The target was a KH domain-containing protein from Periweissella.

Target sequence: MNEEALKNLVCTIIKPLITKPNVMTVTLTESAANISCIVSVDSSDLGKLIGYGGTTIHAIRELIFSAHLSAGKKVYIEIEALKK

Starting binder sequence: QNSLYLFKKKFKSKEELSEFILKFLNYYSNKKSENIKLDKSELLEYFGSSNGKRFLKALYIIYGEDALEFFKEFFKDEDEEKFEKIIKEIKKQ

This is the structural model for those sequences.
């Protein structure tokens, strides 16, 4: 499994949920044991991805975590608002 | 009035949704090639497993009932009952 496939999966999951998909970015940082995925979206879309009580972001993490993408590495997903 | 956040971007067709789901089935089935066909028996077996239930639960939380309705069209007769039991399990959680 490679970095590009994980980015594509993350974009596939998230872009339908947001109103400004064109400004969304995904940044991956890989170490020996982990892959850190930072998704930056417009501030107006952040709440949609978090959901009430974090239920949506938890489900997004479950969907990505359950995939056989990392060859034994843990994938960490964080969603942030685009910086000014 | 307190409104739910409605995700307006829906899959445009059942074909688009099917292609999206097949990506996930390829990633969740480490015994199959990336060109896995949509096979009813394999899909039902997967959805009965722990990983398949997590997948359905996550889809339900993210995309709502439409994600579950897509799969209901594939199951008839006794398979329909099996799938409905799986749906009940994921909705209890």
């Amino acid at each position: 499994m490679n970095e590009e496939a994980l980015k594509n999966l993350v974009c596939t999951i998230i872009k339908p949920l947001i109103t400004k998909p064109n400004v969304m970015t995904v940044t991956l940082t890989e170490s020996a044991a982990n892959i850190s995925c930072i998704v930056s979206v417009d501030s107006s879309d952040l709440g949609k991805l978090i959901g009430y009580g974090g239920t949506t972001i938890h489900a997004i993490r479950e969907l990505i975590f359950s995939a056989h993408l990392s060859a034994g590495k843990k994938v960490y997903i964080e969603i942030e608002a685009l910086k000014k | 009035q307190n409104s739910l956040y409605l995700f307006k971007k829906k899959f445009k067709s059942k074909e688009e949704l099917s292609e999206f789901i097949l990506k996930f089935l390829n990633y969740y089935s480490n015994k199959k090639s990336e060109n896995i066909k949509l096979d009813k028996s394999e899909l039902l077996e997967y959805f009965g497993s722990s990983n398949g239930k997590r997948f359905l639960k996550a889809l339900y939380i993210i995309y709502g009932e439409d994600a579950l309705e897509f799969f209901k069209e594939f199951f008839k007769d006794e398979d329909e009952e099996k799938f409905e039991k799986i749906i009940k399990e994921i909705k209890k959680q």

All structures and binding effects here were computed, and would need experiments to confirm them.

## Variant 1

With the binder substitutions Lys9Tyr and Tyr27Arg, predicted target engagement was comparable to that of the starting design, which remained the incumbent. Position 9 let go of target Pro16. Tyr27 had rested against target Leu9, Ala67 and Leu69 and shared a backbone hydrogen bond with His68, whereas arginine only grazed Ala67 as the binder shifted. These losses left the tie unexplained.

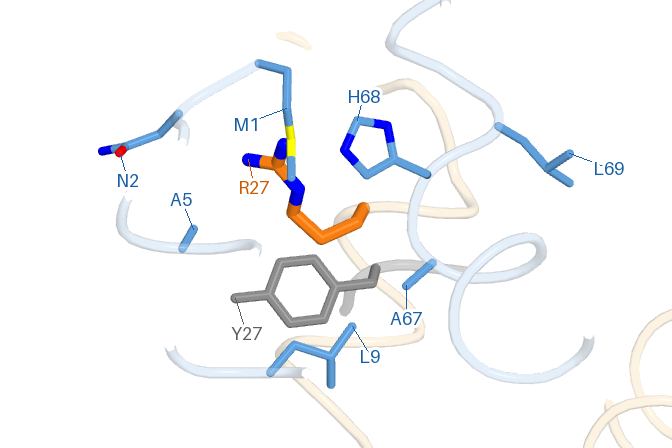
Tyr27Arg near target Leu9, Ala67, His68 and Leu69, with the old side chain gray, the new one orange and the target's residues blue. Here and below, any dashes link polar atoms that lie close in one sampled model; the text goes by what most predictions agree on, which may be fewer bonds.

## Variant 2

As for Phe20Tyr, the modelled binder ended up binding about as well as before, so the incumbent stayed. Phenylalanine had covered target Thr12 and Ile13. With the added hydroxyl, the binder repositioned and the ring found no lasting partner, apparently at little cost.

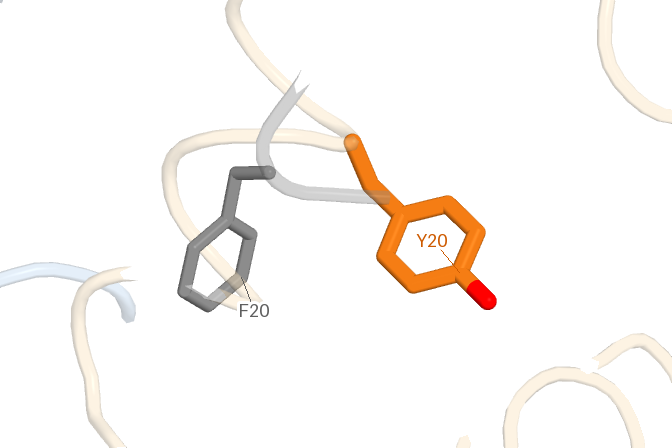
Phe20Tyr, with the old binder superimposed on the new pose.

## Variant 3

Carrying Arg54Gln and Phe55Tyr, the binder was expected to attach less firmly. Arg54 had brushed target Glu62 and Ser66, and Phe55 had leaned on target Leu63. A hydroxyl may have suited that nonpolar contact poorly, but the variant could not be placed reliably, and neither substitution was tested alone.

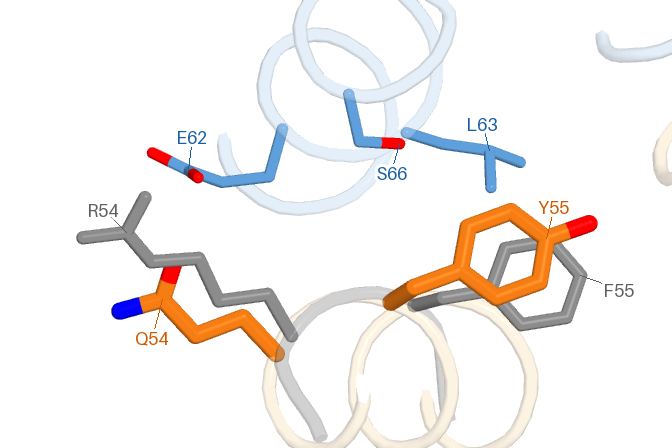
Phe55Tyr and Arg54Gln near target Glu62, Leu63 and Ser66.

## Variant 4

Phe20Trp with Tyr28Phe left predicted engagement level with the incumbent's, and neither was kept. Tryptophan traded target Ile13 for Pro16 and hydrogen-bonded to the backbone of Thr12. Position 28, lacking its hydroxyl, lost its bond to the backbone of target Leu63 and most of its packing. A gain may have cancelled a loss.

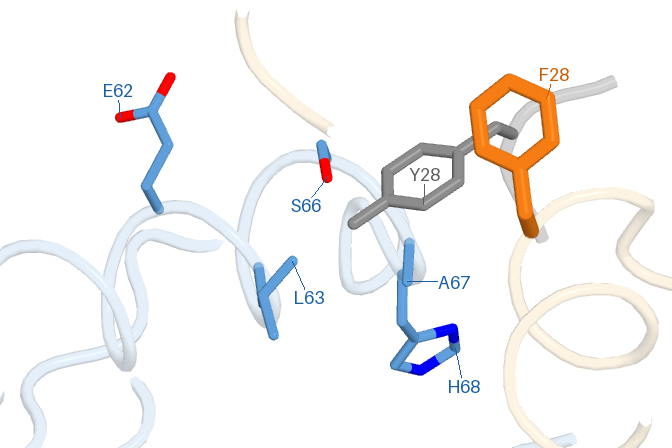
Tyr28Phe near target Leu63, Ser66 and Ala67.

## Variant 5

As for Phe24Tyr and Leu59Gln, predicted binding ended up far worse, with no dependable arrangement of the complex. Phe24 had nestled among target Leu9, Ile13 and Leu63, the last also touched by binder Leu59. Both substitutions brought polar groups to this greasy patch, where burying them was probably costly.

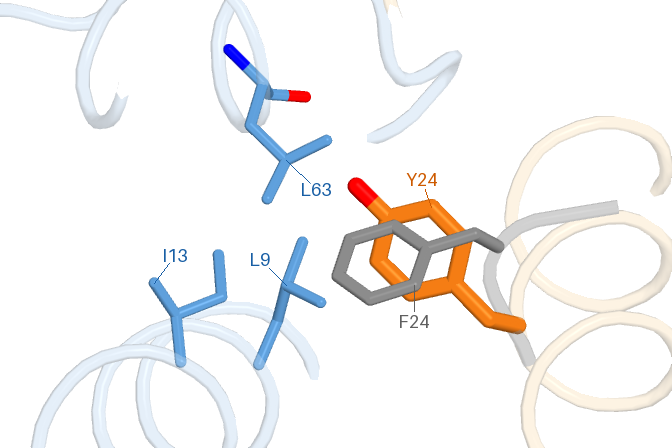
Phe24Tyr, overlaid on the earlier pose, with target Leu9, Ile13 and Leu63.

## Variant 6

Carrying Tyr63Arg, the binder was predicted to hold less firmly. The tyrosine had lain against target Leu17 and hydrogen-bonded to the backbone of Ile13. A flexible, charged arginine presumably could not do both jobs, although its placement was uncertain.

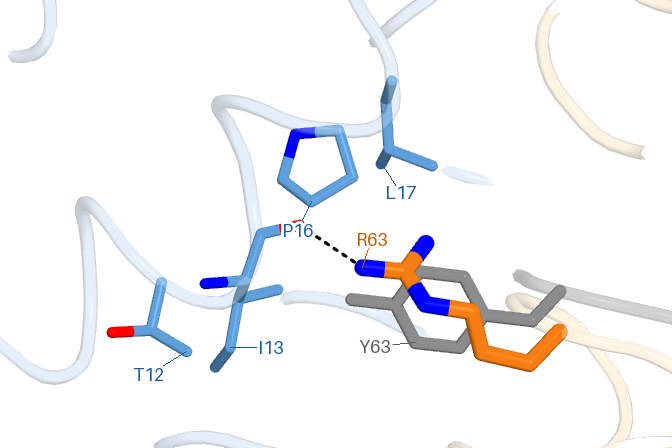
Tyr63Arg near target Ile13, Pro16 and Leu17.

## Variant 7

The computed effect of Tyr5Ile and Ile61Tyr was reduced engagement. Tyr5 had made no persistent contact, while Ile61 had met target Ala59. Crowding by the larger ring at position 61 was plausible, but no trustworthy pose emerged to show it.

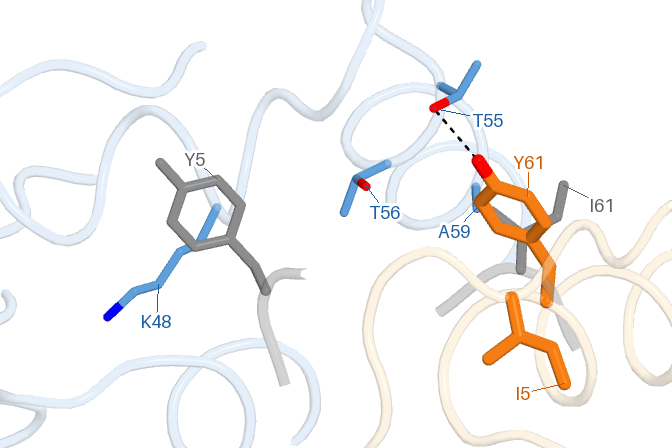
Ile61Tyr and Tyr5Ile, with target Lys48, Thr55, Thr56 and Ala59.

## Variant 8

As for Phe20Trp and Leu59Met, the modelled binder ended up binding better and became the incumbent. Tryptophan again reached target Pro16 and bonded to the Thr12 backbone, as its ring NH allows. Methionine kept leucine's contact with target Leu63. Unlike variant 4, this one retained binder Tyr28, which may have let a benefit from tryptophan show, though Met59 could also have contributed.

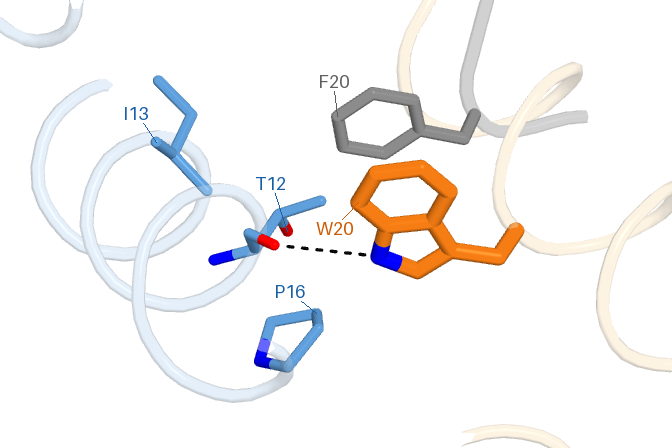
Phe20Trp near target Thr12, Ile13 and Pro16.

## Variant 9

Carrying Phe24Met, the binder was expected to attach more firmly, and this substitution was kept too. Methionine held on to target Thr12, Ile13 and Leu63 while giving up Leu9. Since it gained no partners, its flexible, nonpolar chain may simply have fitted between the target's helices better than a rigid ring.

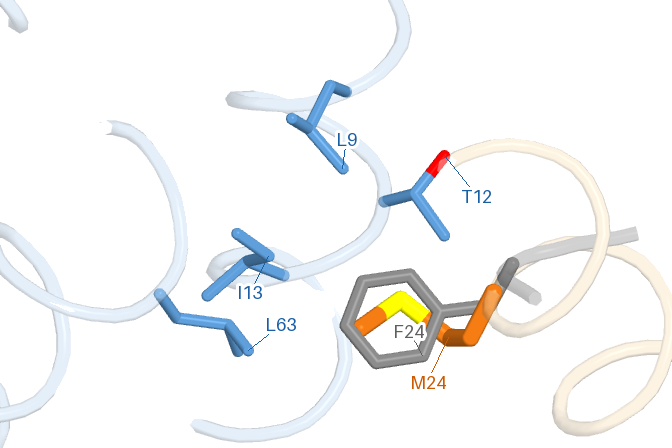
Phe24Met among target Leu9, Thr12, Ile13 and Leu63.

## Variant 10

Lys10Arg with Tyr28Leu reduced predicted engagement relative to the new incumbent. Arginine still touched target Pro16 but lost lysine's hydrogen bond to the Ile18 backbone. Leucine kept target Ser66 and Ala67 but lost Leu9 and Leu63, including the backbone bond. Either substitution could have been responsible.

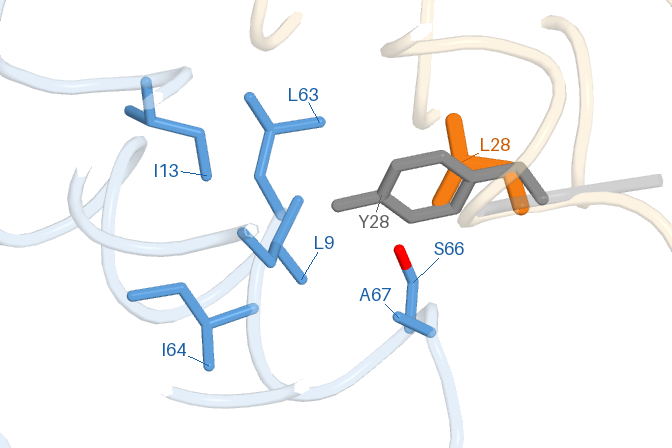
Tyr28Leu near target Leu9, Leu63, Ser66 and Ala67.

## Variant 11

As for Phe11Tyr, Tyr27Val and Ile62Val, computed binding ended up worse. Position 11 released target Pro16, as did binder Trp20. Val27 no longer reached target Asn8 or Leu9, and Val62 fell short of target Leu63. Thinner packing at these sites probably outweighed contacts gained elsewhere.

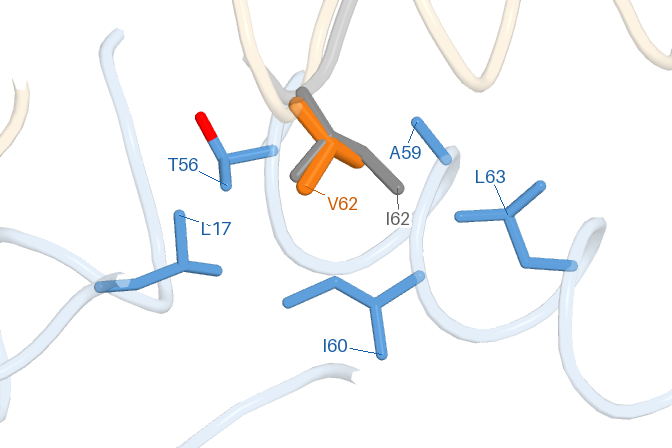
Ile62Val near target Leu17, Ala59, Ile60 and Leu63.

## Variant 12

Carrying Phe7Ile, Met24Phe and Arg54His, the binder was predicted to attach far less firmly. Position 7 remained marginal, but histidine lost the salt bridge that Arg54 had by now formed with target Glu62, and Phe24 reversed an earlier improvement. The binder also shifted, and its Tyr28 stopped packing against target Leu63. Several losses likely added up.

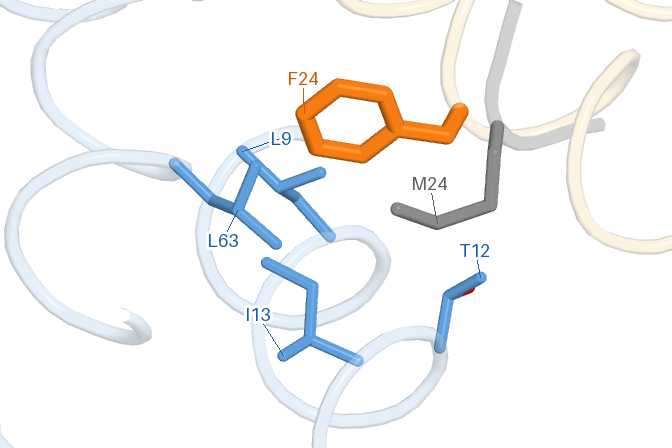
Met24Phe among target Leu9, Thr12, Ile13 and Leu63.

## Variant 13

The predicted effect of Arg54Asn and Ile62Tyr was sharply reduced engagement, with the pose left unresolved. Ile62 had fitted among target Leu17, Ala59, Ile60 and Leu63, where tyrosine was probably too bulky. Neutral asparagine also could not supply a salt bridge to target Glu62.

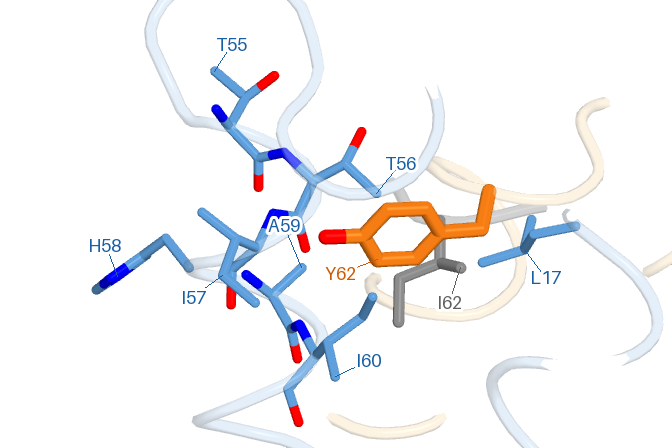
Ile62Tyr, overlaid on the earlier pose, with target Leu17, Thr56, Ala59 and Ile60.

## Variant 14

As for Asn26Ser, Tyr27Phe and Glu73Asn, predicted binding ended up better, and all three entered the incumbent. Phe27 kept target Asn8 and Leu9 and exchanged Leu69 for Thr12, while binder Met24 gained target Leu9. Positions 26 and 73 had no stable contacts before or after, making the more hydrophobic ring a likely but unproven cause.

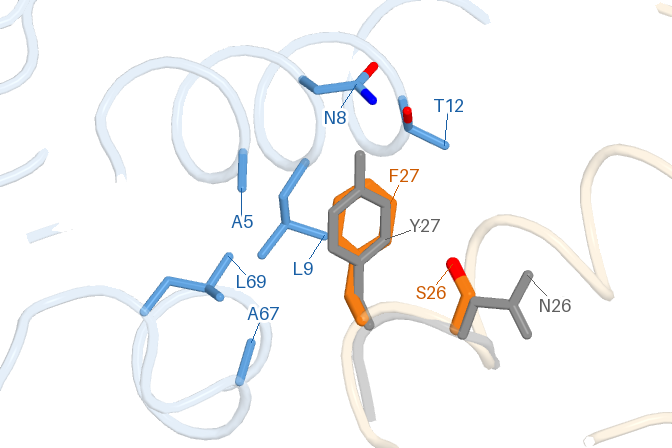
Tyr27Phe and Asn26Ser, with target Asn8, Leu9, Thr12 and Leu69.

## Variant 15

Carrying Tyr28Leu and Asn30Gly, the binder was expected to hold far less firmly. Tyr28 had spanned target Leu63, Ser66 and Ala67, whereas leucine reached only Ser66 and lost the hydrogen bond. Position 30 stayed clear of the target, though glycine might have loosened its loop.

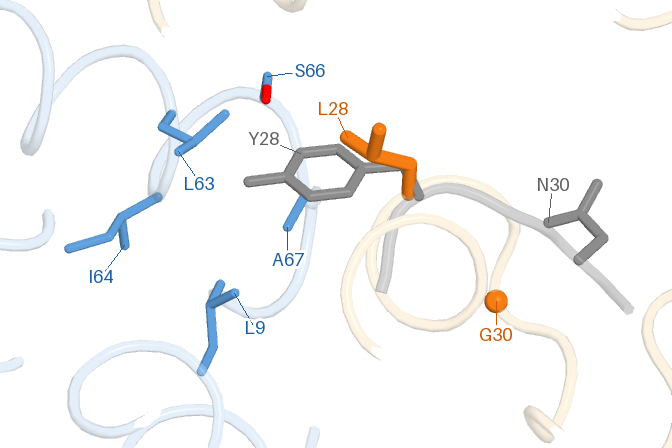
Tyr28Leu and Asn30Gly, with target Leu63, Ser66 and Ala67.

## Variant 16

Tyr28Leu alone greatly reduced computed engagement, so the glycine was not needed for a large loss. Leucine again reached only target Ser66, and binder Phe27 lost target Thr12. New contacts from binder positions 54, 58 and 59 did not compensate. Because phenylalanine had been tolerated in variant 4, the missing ring may have mattered as well as the hydroxyl.

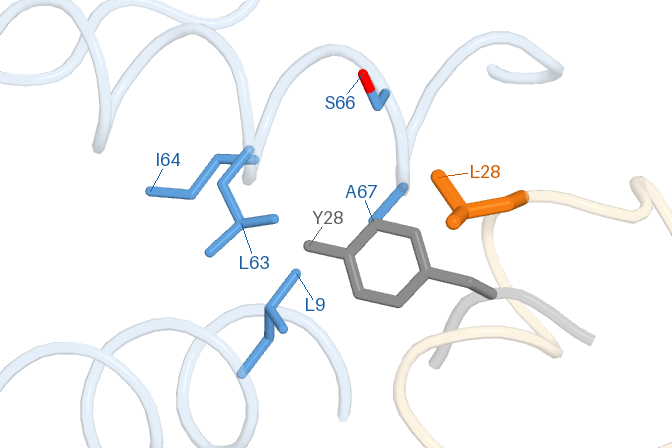
Tyr28Leu beside target Leu63, Ile64, Ser66 and Ala67.

## Variant 17

As for Lys23Glu, Tyr28Leu and Ala58Ser, modelled binding ended up worse. Position 23 moved its hydrogen bond from target Asn8 to Thr12, Leu28 merely skimmed target Ser66 and Ala67, and Ser58 added target Ala59. Leucine probably drove the decline, perhaps softened by its companions.

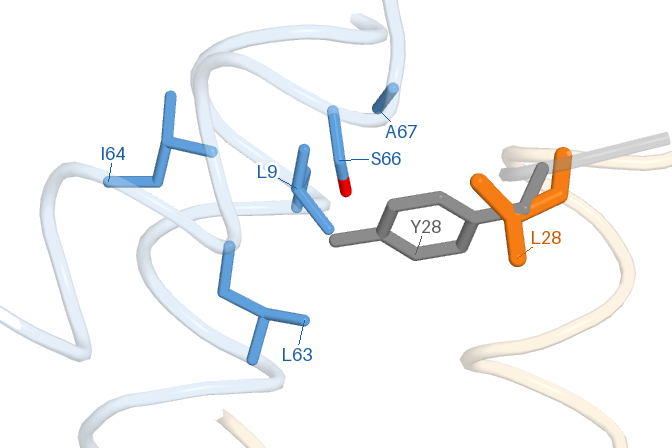
Tyr28Leu with target Leu9, Leu63, Ser66 and Ala67.

## Variant 18

Carrying only Ala58Ser, the binder was predicted to attach about as firmly, and the incumbent stood. Serine, nearly as small as alanine, preserved the contact with target Leu63, but its hydroxyl added no bond to the target.

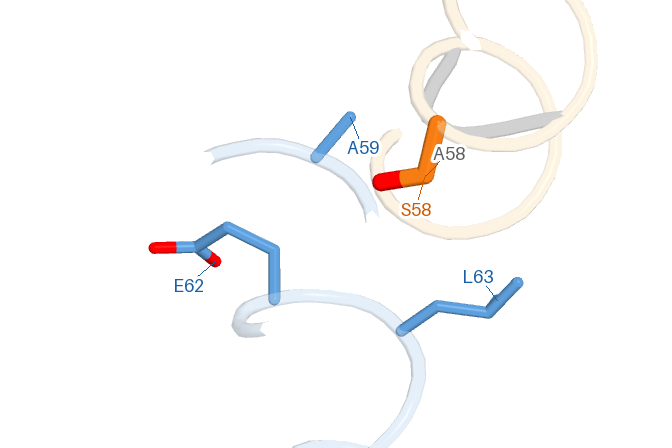
Ala58Ser near target Ala59, Glu62 and Leu63.

## What the predictions favored

The best design was variant 14, carrying Phe20Trp, Phe24Met, Asn26Ser, Tyr27Phe, Leu59Met and Glu73Asn. Its interface was confidently modelled, and its predicted binding was far better than the starting design's.

Final binder sequence: QNSLYLFKKKFKSKEELSEWILKMLSFYSNKKSENIKLDKSELLEYFGSSNGKRFLKAMYIIYGEDALEFFKNFFKDEDEEKFEKIIKEIKKQ

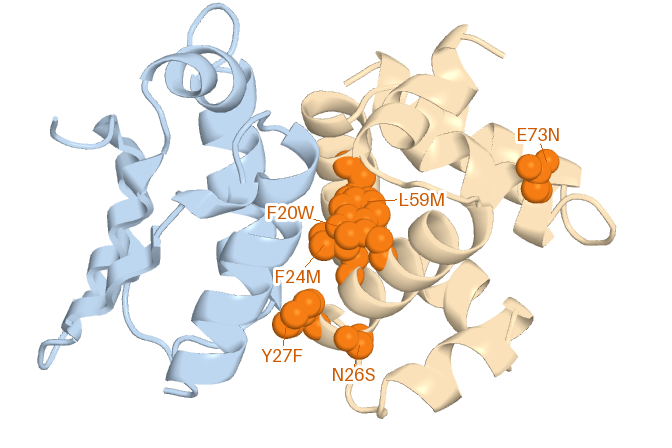
The final complex, with the target pale blue, the binder pale orange and the substituted side chains as orange spheres.

The predictions favored two binder helices covering the target's hydrophobic Leu9, Ile13, Leu17 and Leu63. On one, they preferred flexible methionine at 24 and tyrosine at 28, which bonded to the target's backbone. Tryptophan at 20 and phenylalanine at 27 flanked target Thr12, although each arrived with other substitutions. On the other helix, the favored design kept nonpolar residues at 55, 61 and 62, a small one at 58, Tyr63 for another backbone bond, and Arg54 opposite target Glu62.

The clearest things to avoid in the binder were leucine at 28 and arginine at 63. Combined substitutions also argued, less directly, against polar groups at 24, 55 and 59, tyrosine at 61, resizing Ile62, and removing the positive charge at 54.